# Side-chain swaps in a minibinder against a Microbacterium DUF488 protein

The target was a DUF488 domain-containing protein from Microbacterium.

Target sequence: MIGIGYEGLSGDQLVASLKAEGIEVLVDVRLTPLSRKPGLSKRALSAALTAAGIRYVHDRRLGNPKENRSAYADAASEDGVAARARYRELISGGEGADAVRELAALAEEHAVAVLCFEADQTHCHREQVIAAVKEVVTSVLV

Starting binder sequence: QNNKSELLYREDGDTKTVRLFNKIADKDGKPYSLVITKTKGKEPTIELEDPDGETISVTYDELSDKDKRIYRILYNVFLN

Predicted starting complex, target first:
């Protein structure tokens, strides 16, 4: 399971990267899948991926609240640590935990990529989604 | 690294390794560890390790249906 950010990519470059990695399903974890870049909105991206034989899924339950995003830019800062802790708590229970389990089940049968904006995985919540899936899979197999 | 007592993941340069301890059983119930190694640009390797540390290399097709499922989960989540 890989993370991918579309920062600095066109829609065509994103699709080409996913194909090169053998990805079968793209899971969009943006709370609101809006983009000013052509081809990177939910509708346009879904159409391009379908044409490439890649399934597109948007999961709002894995979104990072807007007020919690800016602090991700500095992981070592007090605010950056606190923001990551808030997101971890958000996906540890309720609908967030259900979404993590469903994503783990999807990854059993498919090569999955997790999408958000930031090119640097350490600046985005997608790294924490992947870590949570690894934890679920580990608990099932152990 | 997800170093649980029964699952170990390591990443070293372009090589990723996942080991699931003692969850693969032969016909007689002897426990084996499943070890999968993926190096960028190469096909993954699959090893079965017995409790004494002796290993054999196997192919995906040589795995049981249950063990093929375990392989796919570990590959897709940790190695792909």
């Amino acid at each position: 399971m890989i993370g991918i950010g579309y920062e600095g990519l066109s829609g065509d470059q994103l699709v080409a990267s996913l194909k090169a990695e053998g990805i079968e399903v793209l899971v969009d974890v943006r709370l609101t899948p809006l983009s000013r870049k052509p081809g990177l909105s939910k509708r346009a991206l879904s159409a391009a991926l379908t044409a490439a034989g890649i399934r597109y899924v948007h999961d709002r339950r894995l979104g990072n609240p807007k007020e919690n995003r800016s602090a991700y830019a500095d992981a070592a800062s007090e605010d950056g640590v606190a923001a990551r802790a808030r997101y971890r708590e958000l996906i540890s229970g309720g609908e967030g935990a259900d979404a993590v389990r469903e994503l783990a089940a999807l990854a059993e049968e498919h090569a999955v990529a997790v999408l958000c904006f930031e090119a640097d995985q350490t600046h985005c919540h997608r790294e924490q989604v992947i870590a949570a899936v690894k934890e679920v899979v580990t608990s099932v197999l152990v | 690294q997800n170093n649980k007592s029964e699952l170990l993941y390591r990443e070293d340069g372009d090589t990723k390794t996942v080991r699931l301890f003692n969850k693969i059983a032969d016909k007689d119930g002897k426990p084996y560890s499943l070890v999968i190694t993926k190096t960028k640009g190469k096909e993954p390797t699959i090893e079965l390790e017995d409790p004494d540390g002796e290993t054999i290399s196997v192919t995906y097709d040589e795995l049981s249906d249950k063990d093929k499922r375990i392989y796919r989960i570990l590959y897709n989540v940790f190695l792909n």

All structures here were modeled, and every effect on binding is a prediction drawn from them rather than a measurement.

## Round 1

Three binder swaps, asparagine 2 to arginine, lysine 4 to arginine and isoleucine 73 to phenylalanine, together lowered predicted affinity. Loop positions 2 and 4 had no stable target contact before or after. In the binder's helix, Phe73 kept the isoleucine's contacts with target Glu108, Val137 and Leu141 and also reached Ala104. The ring may have been too bulky, but its effect was not isolated. The starting design remained the parent, the best design so far.

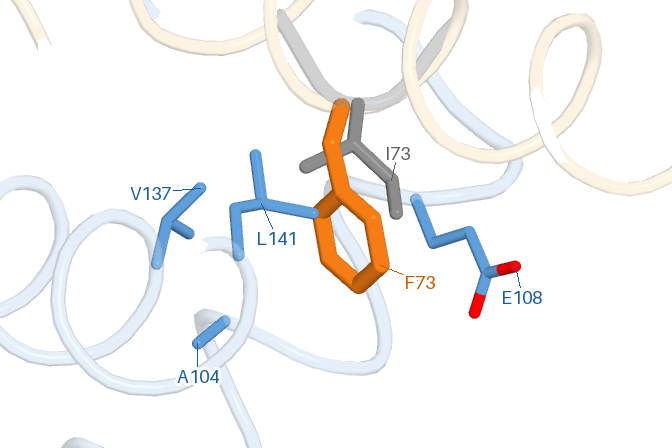
Isoleucine 73 to phenylalanine near target Ala104, Glu108, Val137 and Leu141, with the old side chain gray, the new one orange and target residues blue. In every panel, a dashed line is a polar contact in that particular model; some don't hold up in repeat predictions, and the text doesn't count them.

## Round 2

Changing glutamate 6 to aspartate, leucine 7 to alanine and asparagine 76 to aspartate was predicted to be severely damaging. In the parent, Glu6 lay against target Val142 and Leu7 against Thr138, while Asn76 touched His110 and hydrogen-bonded to the backbones of Met1 and Ala107. The variant could not be placed reliably on the target, so its contacts were unknown. Aspartate's side chain cannot donate a hydrogen bond as asparagine's can, and alanine offers little packing surface; either might have contributed.

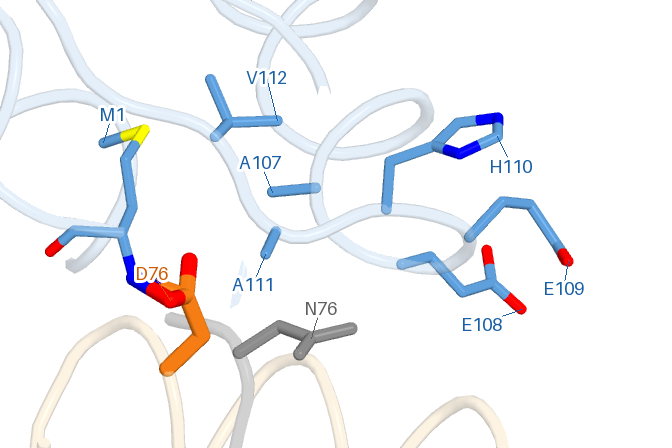
Asparagine 76 to aspartate, with target Met1 and Ala107 through Val112.

## Round 3

Swapping isoleucine 73 to asparagine left predicted affinity essentially unchanged. Asn73 still met target Glu108 and Val137 but no longer reached Leu141, and binder Asn76 gained a hydrogen bond to the Glu108 backbone. That bond may have offset the lost hydrophobic contact. The parent was retained.

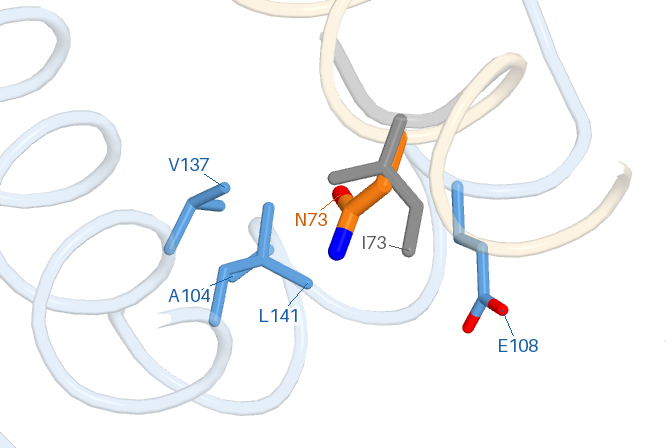
Isoleucine 73 to asparagine, with target Ala104, Glu108, Val137 and Leu141.

## Round 4

The combination of lysine 4 to proline, glutamate 6 to glycine and arginine 69 to glycine was predicted to be tolerated, with no gain to carry forward. Position 4 stayed off the target, Gly6 only grazed target Val142, and Gly69 gave up the arginine's salt bridge to target Glu108. Neither the Glu6 contact nor this salt bridge appeared essential, perhaps because exposed charges are already well stabilized by water.

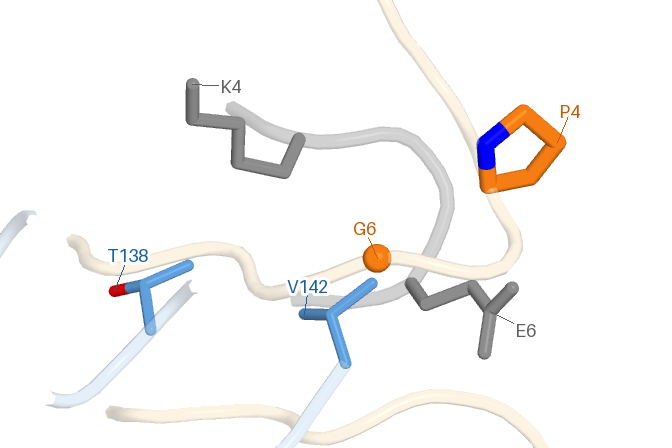
Glutamate 6 to glycine and lysine 4 to proline, with target Thr138 and Val142.

## Round 5

Predicted affinity fell when the binder was changed from leucine 20 to alanine. From the second strand, Leu20 had rested against target Leu141, whereas Ala20 made no lasting contact. A methyl group was probably too short to cover this hydrophobic side chain near the end of the target's sequence. Leu20 was kept.

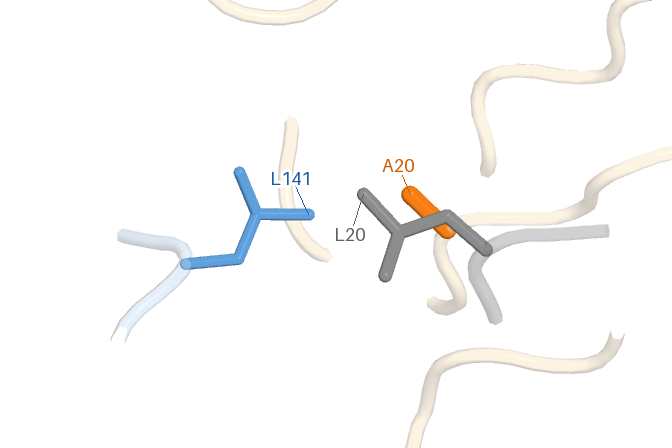
Leucine 20 to alanine, with target Leu141.

## Round 6

The swap of isoleucine 73 to leucine was predicted to be advantageous, and this design became the parent. Both side chains contacted target Glu108, Val137 and Leu141, so the contacts alone did not explain the gain. Leucine branches farther from the backbone and generally favors a helix more than isoleucine does, which may have improved the fit or steadied the binder's helix.

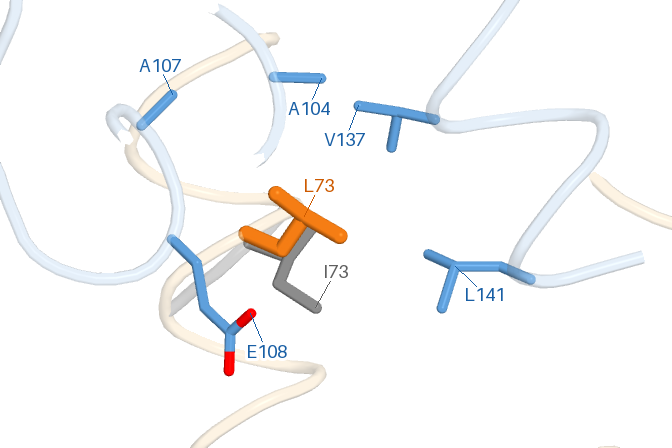
Isoleucine 73 to leucine, with target Ala104, Ala107, Glu108, Val137 and Leu141.

## Round 7

Aspartate 26 to lysine, tyrosine 60 to glutamate and phenylalanine 78 to tyrosine were jointly predicted to be damaging. Positions 26 and 60 did not engage the target in either design. Near the end of the binder's helix, Phe78 had contacted target Lys134 and Val137, but Tyr78 kept only Lys134. Binder Leu7 also lost target Thr138, and Arg72 lost its salt bridge to Glu109. Tyr78 was a plausible cause, although this round could not separate the swaps.

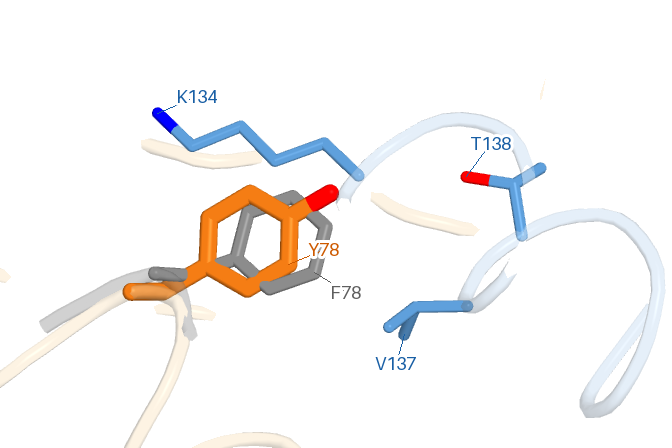
Phenylalanine 78 to tyrosine, with target Lys134, Val137 and Thr138.

## Round 8

Predicted affinity was much lower with glutamate 6 to aspartate, arginine 69 to methionine and leucine 73 to tyrosine. Asp6 preserved the contact with target Val142, and Met69 lay against Glu108 as Arg69 had in this parent. Tyr73 kept the leucine's partners, added Ala104 and Ala107, and hydrogen-bonded to the Ala104 backbone. The contacts therefore did not account for the drop. As in round 1, a ring at position 73 accompanied a loss, suggesting crowding, but Asp6 had also been present in the poor design of round 2.

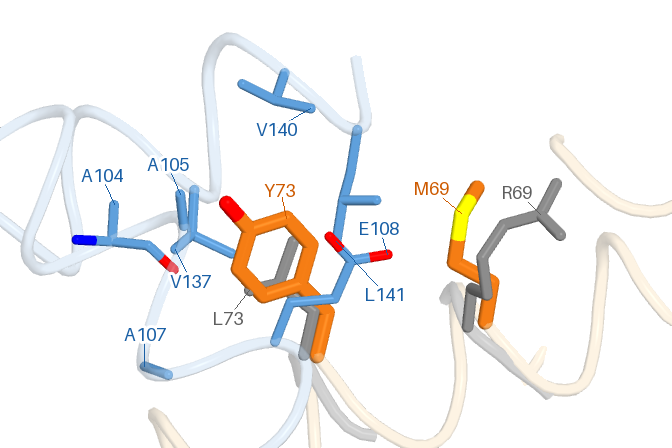
Leucine 73 to tyrosine and arginine 69 to methionine, with target residues including Ala104, Ala107, Glu108, Val137 and Leu141.

## Round 9

Lysine 23 to histidine, aspartate 65 to glutamate and asparagine 80 to glutamine were predicted to be tolerated as a set, and the parent stood. Binder His23 lost the lysine's contact with target Val142, where binder Ser5 also took over from Glu6. Position 65 stayed clear of the target. At the binder's C-terminus, Gln80 exchanged a backbone hydrogen bond with target Met1 for one to the backbone of target Glu21 and a contact with Ala111. These peripheral gains and losses may have balanced.

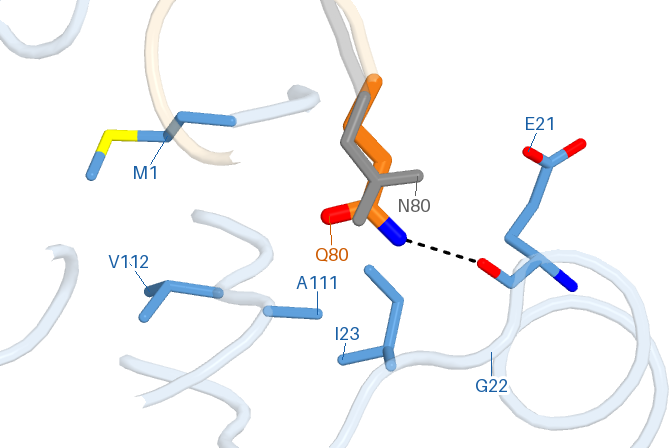
Asparagine 80 to glutamine, with target residues including Met1, Glu21 and Ala111.

## Round 10

On its own, phenylalanine 78 to tyrosine gave lower predicted affinity and was not adopted. Tyr78 again touched target Lys134 without reaching Val137, and binder Leu7 again lost Thr138. This swap was thus sufficient for part of the disruption seen in round 7. The added hydroxyl probably suited the nonpolar surface poorly, shifting the ring and disturbing the packing nearby.

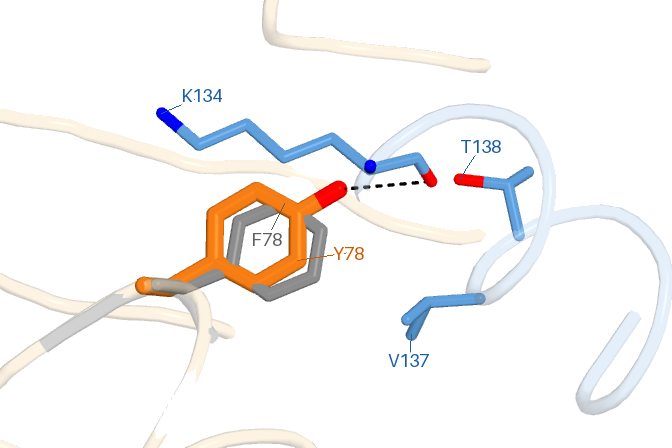
Phenylalanine 78 to tyrosine, with target Lys134, Val137 and Thr138.

## Round 11

Leucine 20 to glycine was predicted to be strongly damaging. The contact with target Leu141 disappeared, as did that between binder Glu6 and target Val142. The penalty exceeded that of alanine in the earlier parent, consistent with a need for hydrophobic bulk here. Glycine's flexibility may also have loosened the strand.

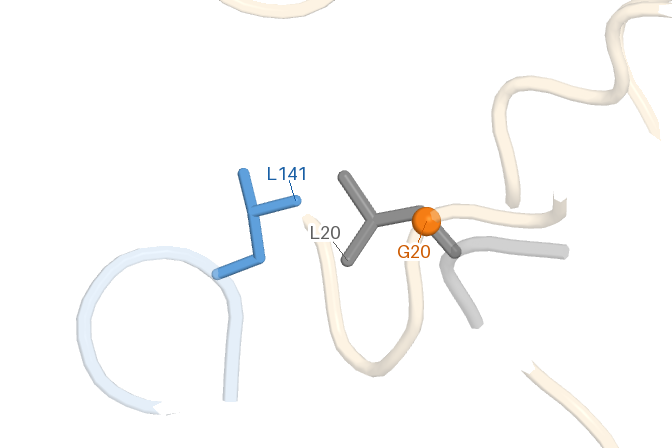
Leucine 20 to glycine, with target Leu141.

## Round 12

No appreciable change in predicted affinity followed from arginine 19 to isoleucine. Neither residue made a stable contact with the target. Neighboring side chains in a strand usually point in opposite directions, which could explain why this position was indifferent while Leu20 was sensitive. Arg19 was retained.

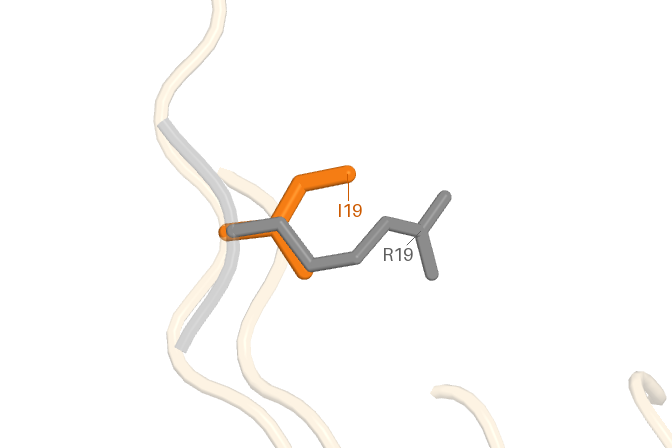
Arginine 19 to isoleucine, with no target residue near enough to be drawn.

## Round 13

The charge reversal of lysine 42 to glutamate was predicted to be tolerated. This binder loop position lay away from the target with either side chain, so its charge apparently mattered little. The parent was unchanged.

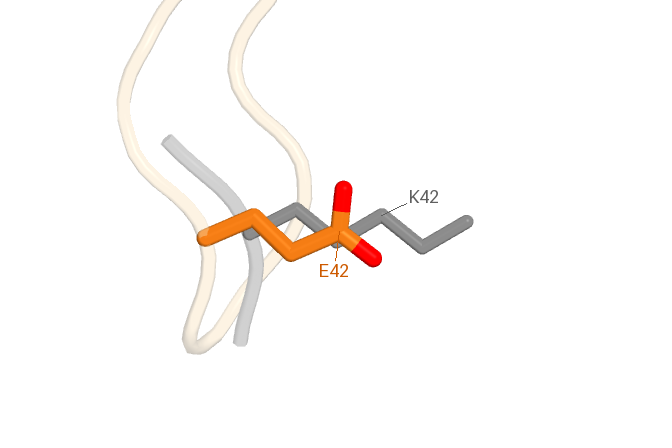
Lysine 42 to glutamate, with no target residue within drawing range.

## Round 14

Predicted affinity was higher after the swap of leucine 74 to isoleucine, which was carried forward. This helix position contacted target Leu141 both before and after, leaving no new partner to explain the result. Isoleucine may have fitted more closely against Leu141. The preference was the reverse of that at position 73, suggesting that local shape mattered more here than helix propensity.

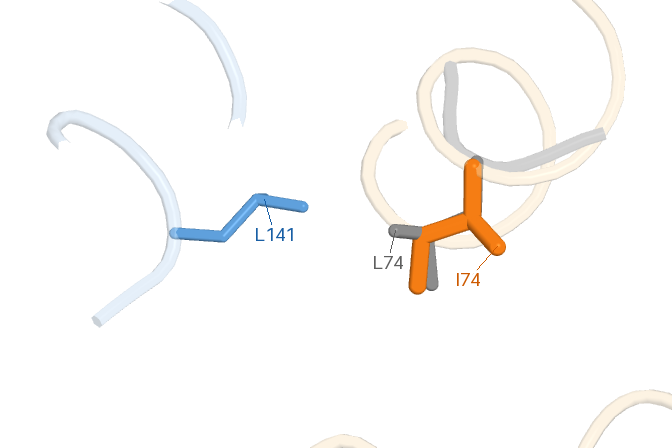
Leucine 74 to isoleucine, with target Leu141.

## Round 15

Changing phenylalanine 78 to glutamine sharply lowered predicted affinity. Gln78 kept target Lys134 but lost Val137, and binder Leu7 came away from Thr138. A new contact between binder Arg72 and target Glu108 did not compensate. Glutamine and tyrosine both introduced polarity and lost the same contacts, and the larger penalty here may have reflected removal of the ring as well. Phe78 stayed.

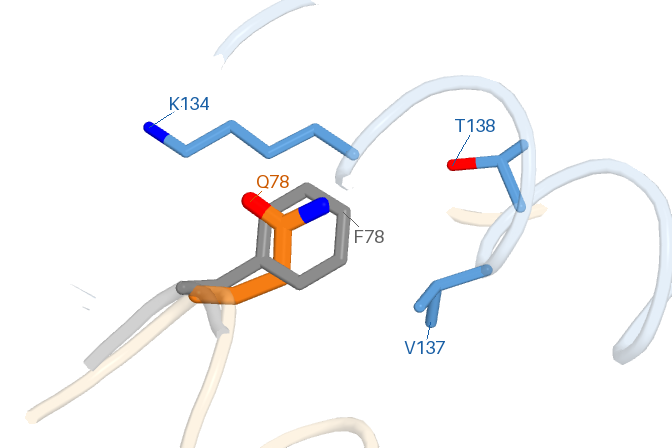
Phenylalanine 78 to glutamine, with target Lys134, Val137 and Thr138.

## Round 16

Together, phenylalanine 21 to threonine, alanine 25 to glutamate and asparagine 80 to glutamine were predicted to be advantageous, and all three entered the parent. Binder positions 21 and 25 made no persistent target contact before or after. Gln80 lay against target Ala111 in place of the backbone hydrogen bond that Asn80 had made with Met1. The contacts offered no clear explanation, and Gln80 had been part of a neutral set in round 9, so no single swap could be credited.

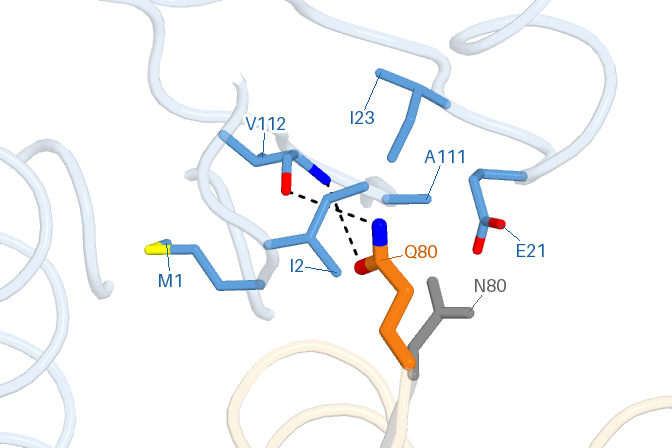
Asparagine 80 to glutamine, with target residues including Met1, Glu21 and Ala111.

## Round 17

Lysine 23 to arginine was predicted to be tolerated but brought no gain, so lysine was kept. In this parent, Lys23 in the third strand both lay against target Leu141 and hydrogen-bonded to its backbone. Arg23 preserved only the hydrogen bond, suggesting that either long, basic side chain could serve.

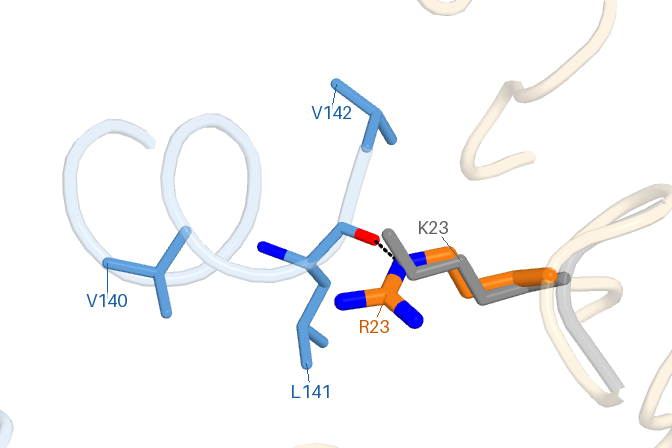
Lysine 23 to arginine, with target Val140, Leu141 and Val142.

## Final design

The best design came from round 16 and carried Thr21, Glu25, Leu73, Ile74 and Gln80. Its predicted affinity was much higher than that of the starting design, and its interface was modeled with confidence.

Final binder sequence: QNNKSELLYREDGDTKTVRLTNKIEDKDGKPYSLVITKTKGKEPTIELEDPDGETISVTYDELSDKDKRIYRLIYNVFLQ

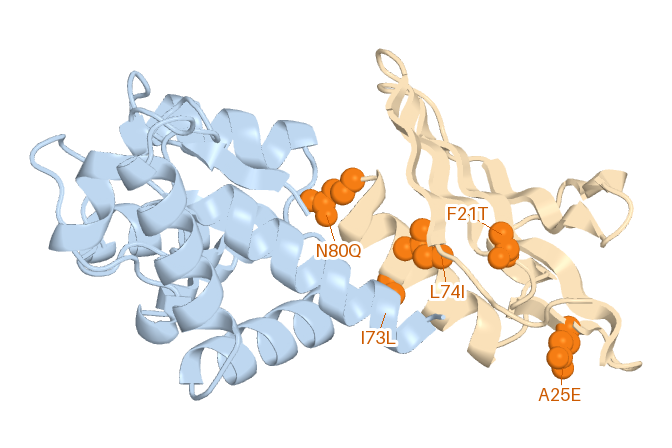
The whole final complex, with the target pale blue, the binder pale orange and the side chains that differ from the start as orange spheres.

## What the predictions favored

The predictions favored hydrophobic coverage of the target helix bearing Val133, Lys134, Val137, Thr138 and Leu141. Binder Leu20, Ile70, Leu73 and Ile74 gathered around Leu141, Val77 and Phe78 covered Lys134 and Val137, and Leu7 met Thr138. Among the residues tried, leucine was preferred at 20 and 73, isoleucine at 74 and phenylalanine at 78.

Polar contacts bordered this patch. Binder Asn76 and Val77 made backbone hydrogen bonds with target Met1, Asn76 also bonded to the Ala107 backbone, Arg72 formed salt bridges with Glu108 and Glu109, and Lys23 bonded to the Leu141 backbone. Most of these were not tested individually. Binder positions 19, 23, 42 and 69 accepted substitution in at least one design.

The clearest changes to avoid were shortening Leu20 and adding polarity at position 78. Aromatic residues at 73, aspartate at 6 or 76 and alanine at 7 were also suspect, although they appeared only in combinations. Better predicted binding came with subtle changes of aliphatic shape beside Leu141, while extra contacts did not guarantee it.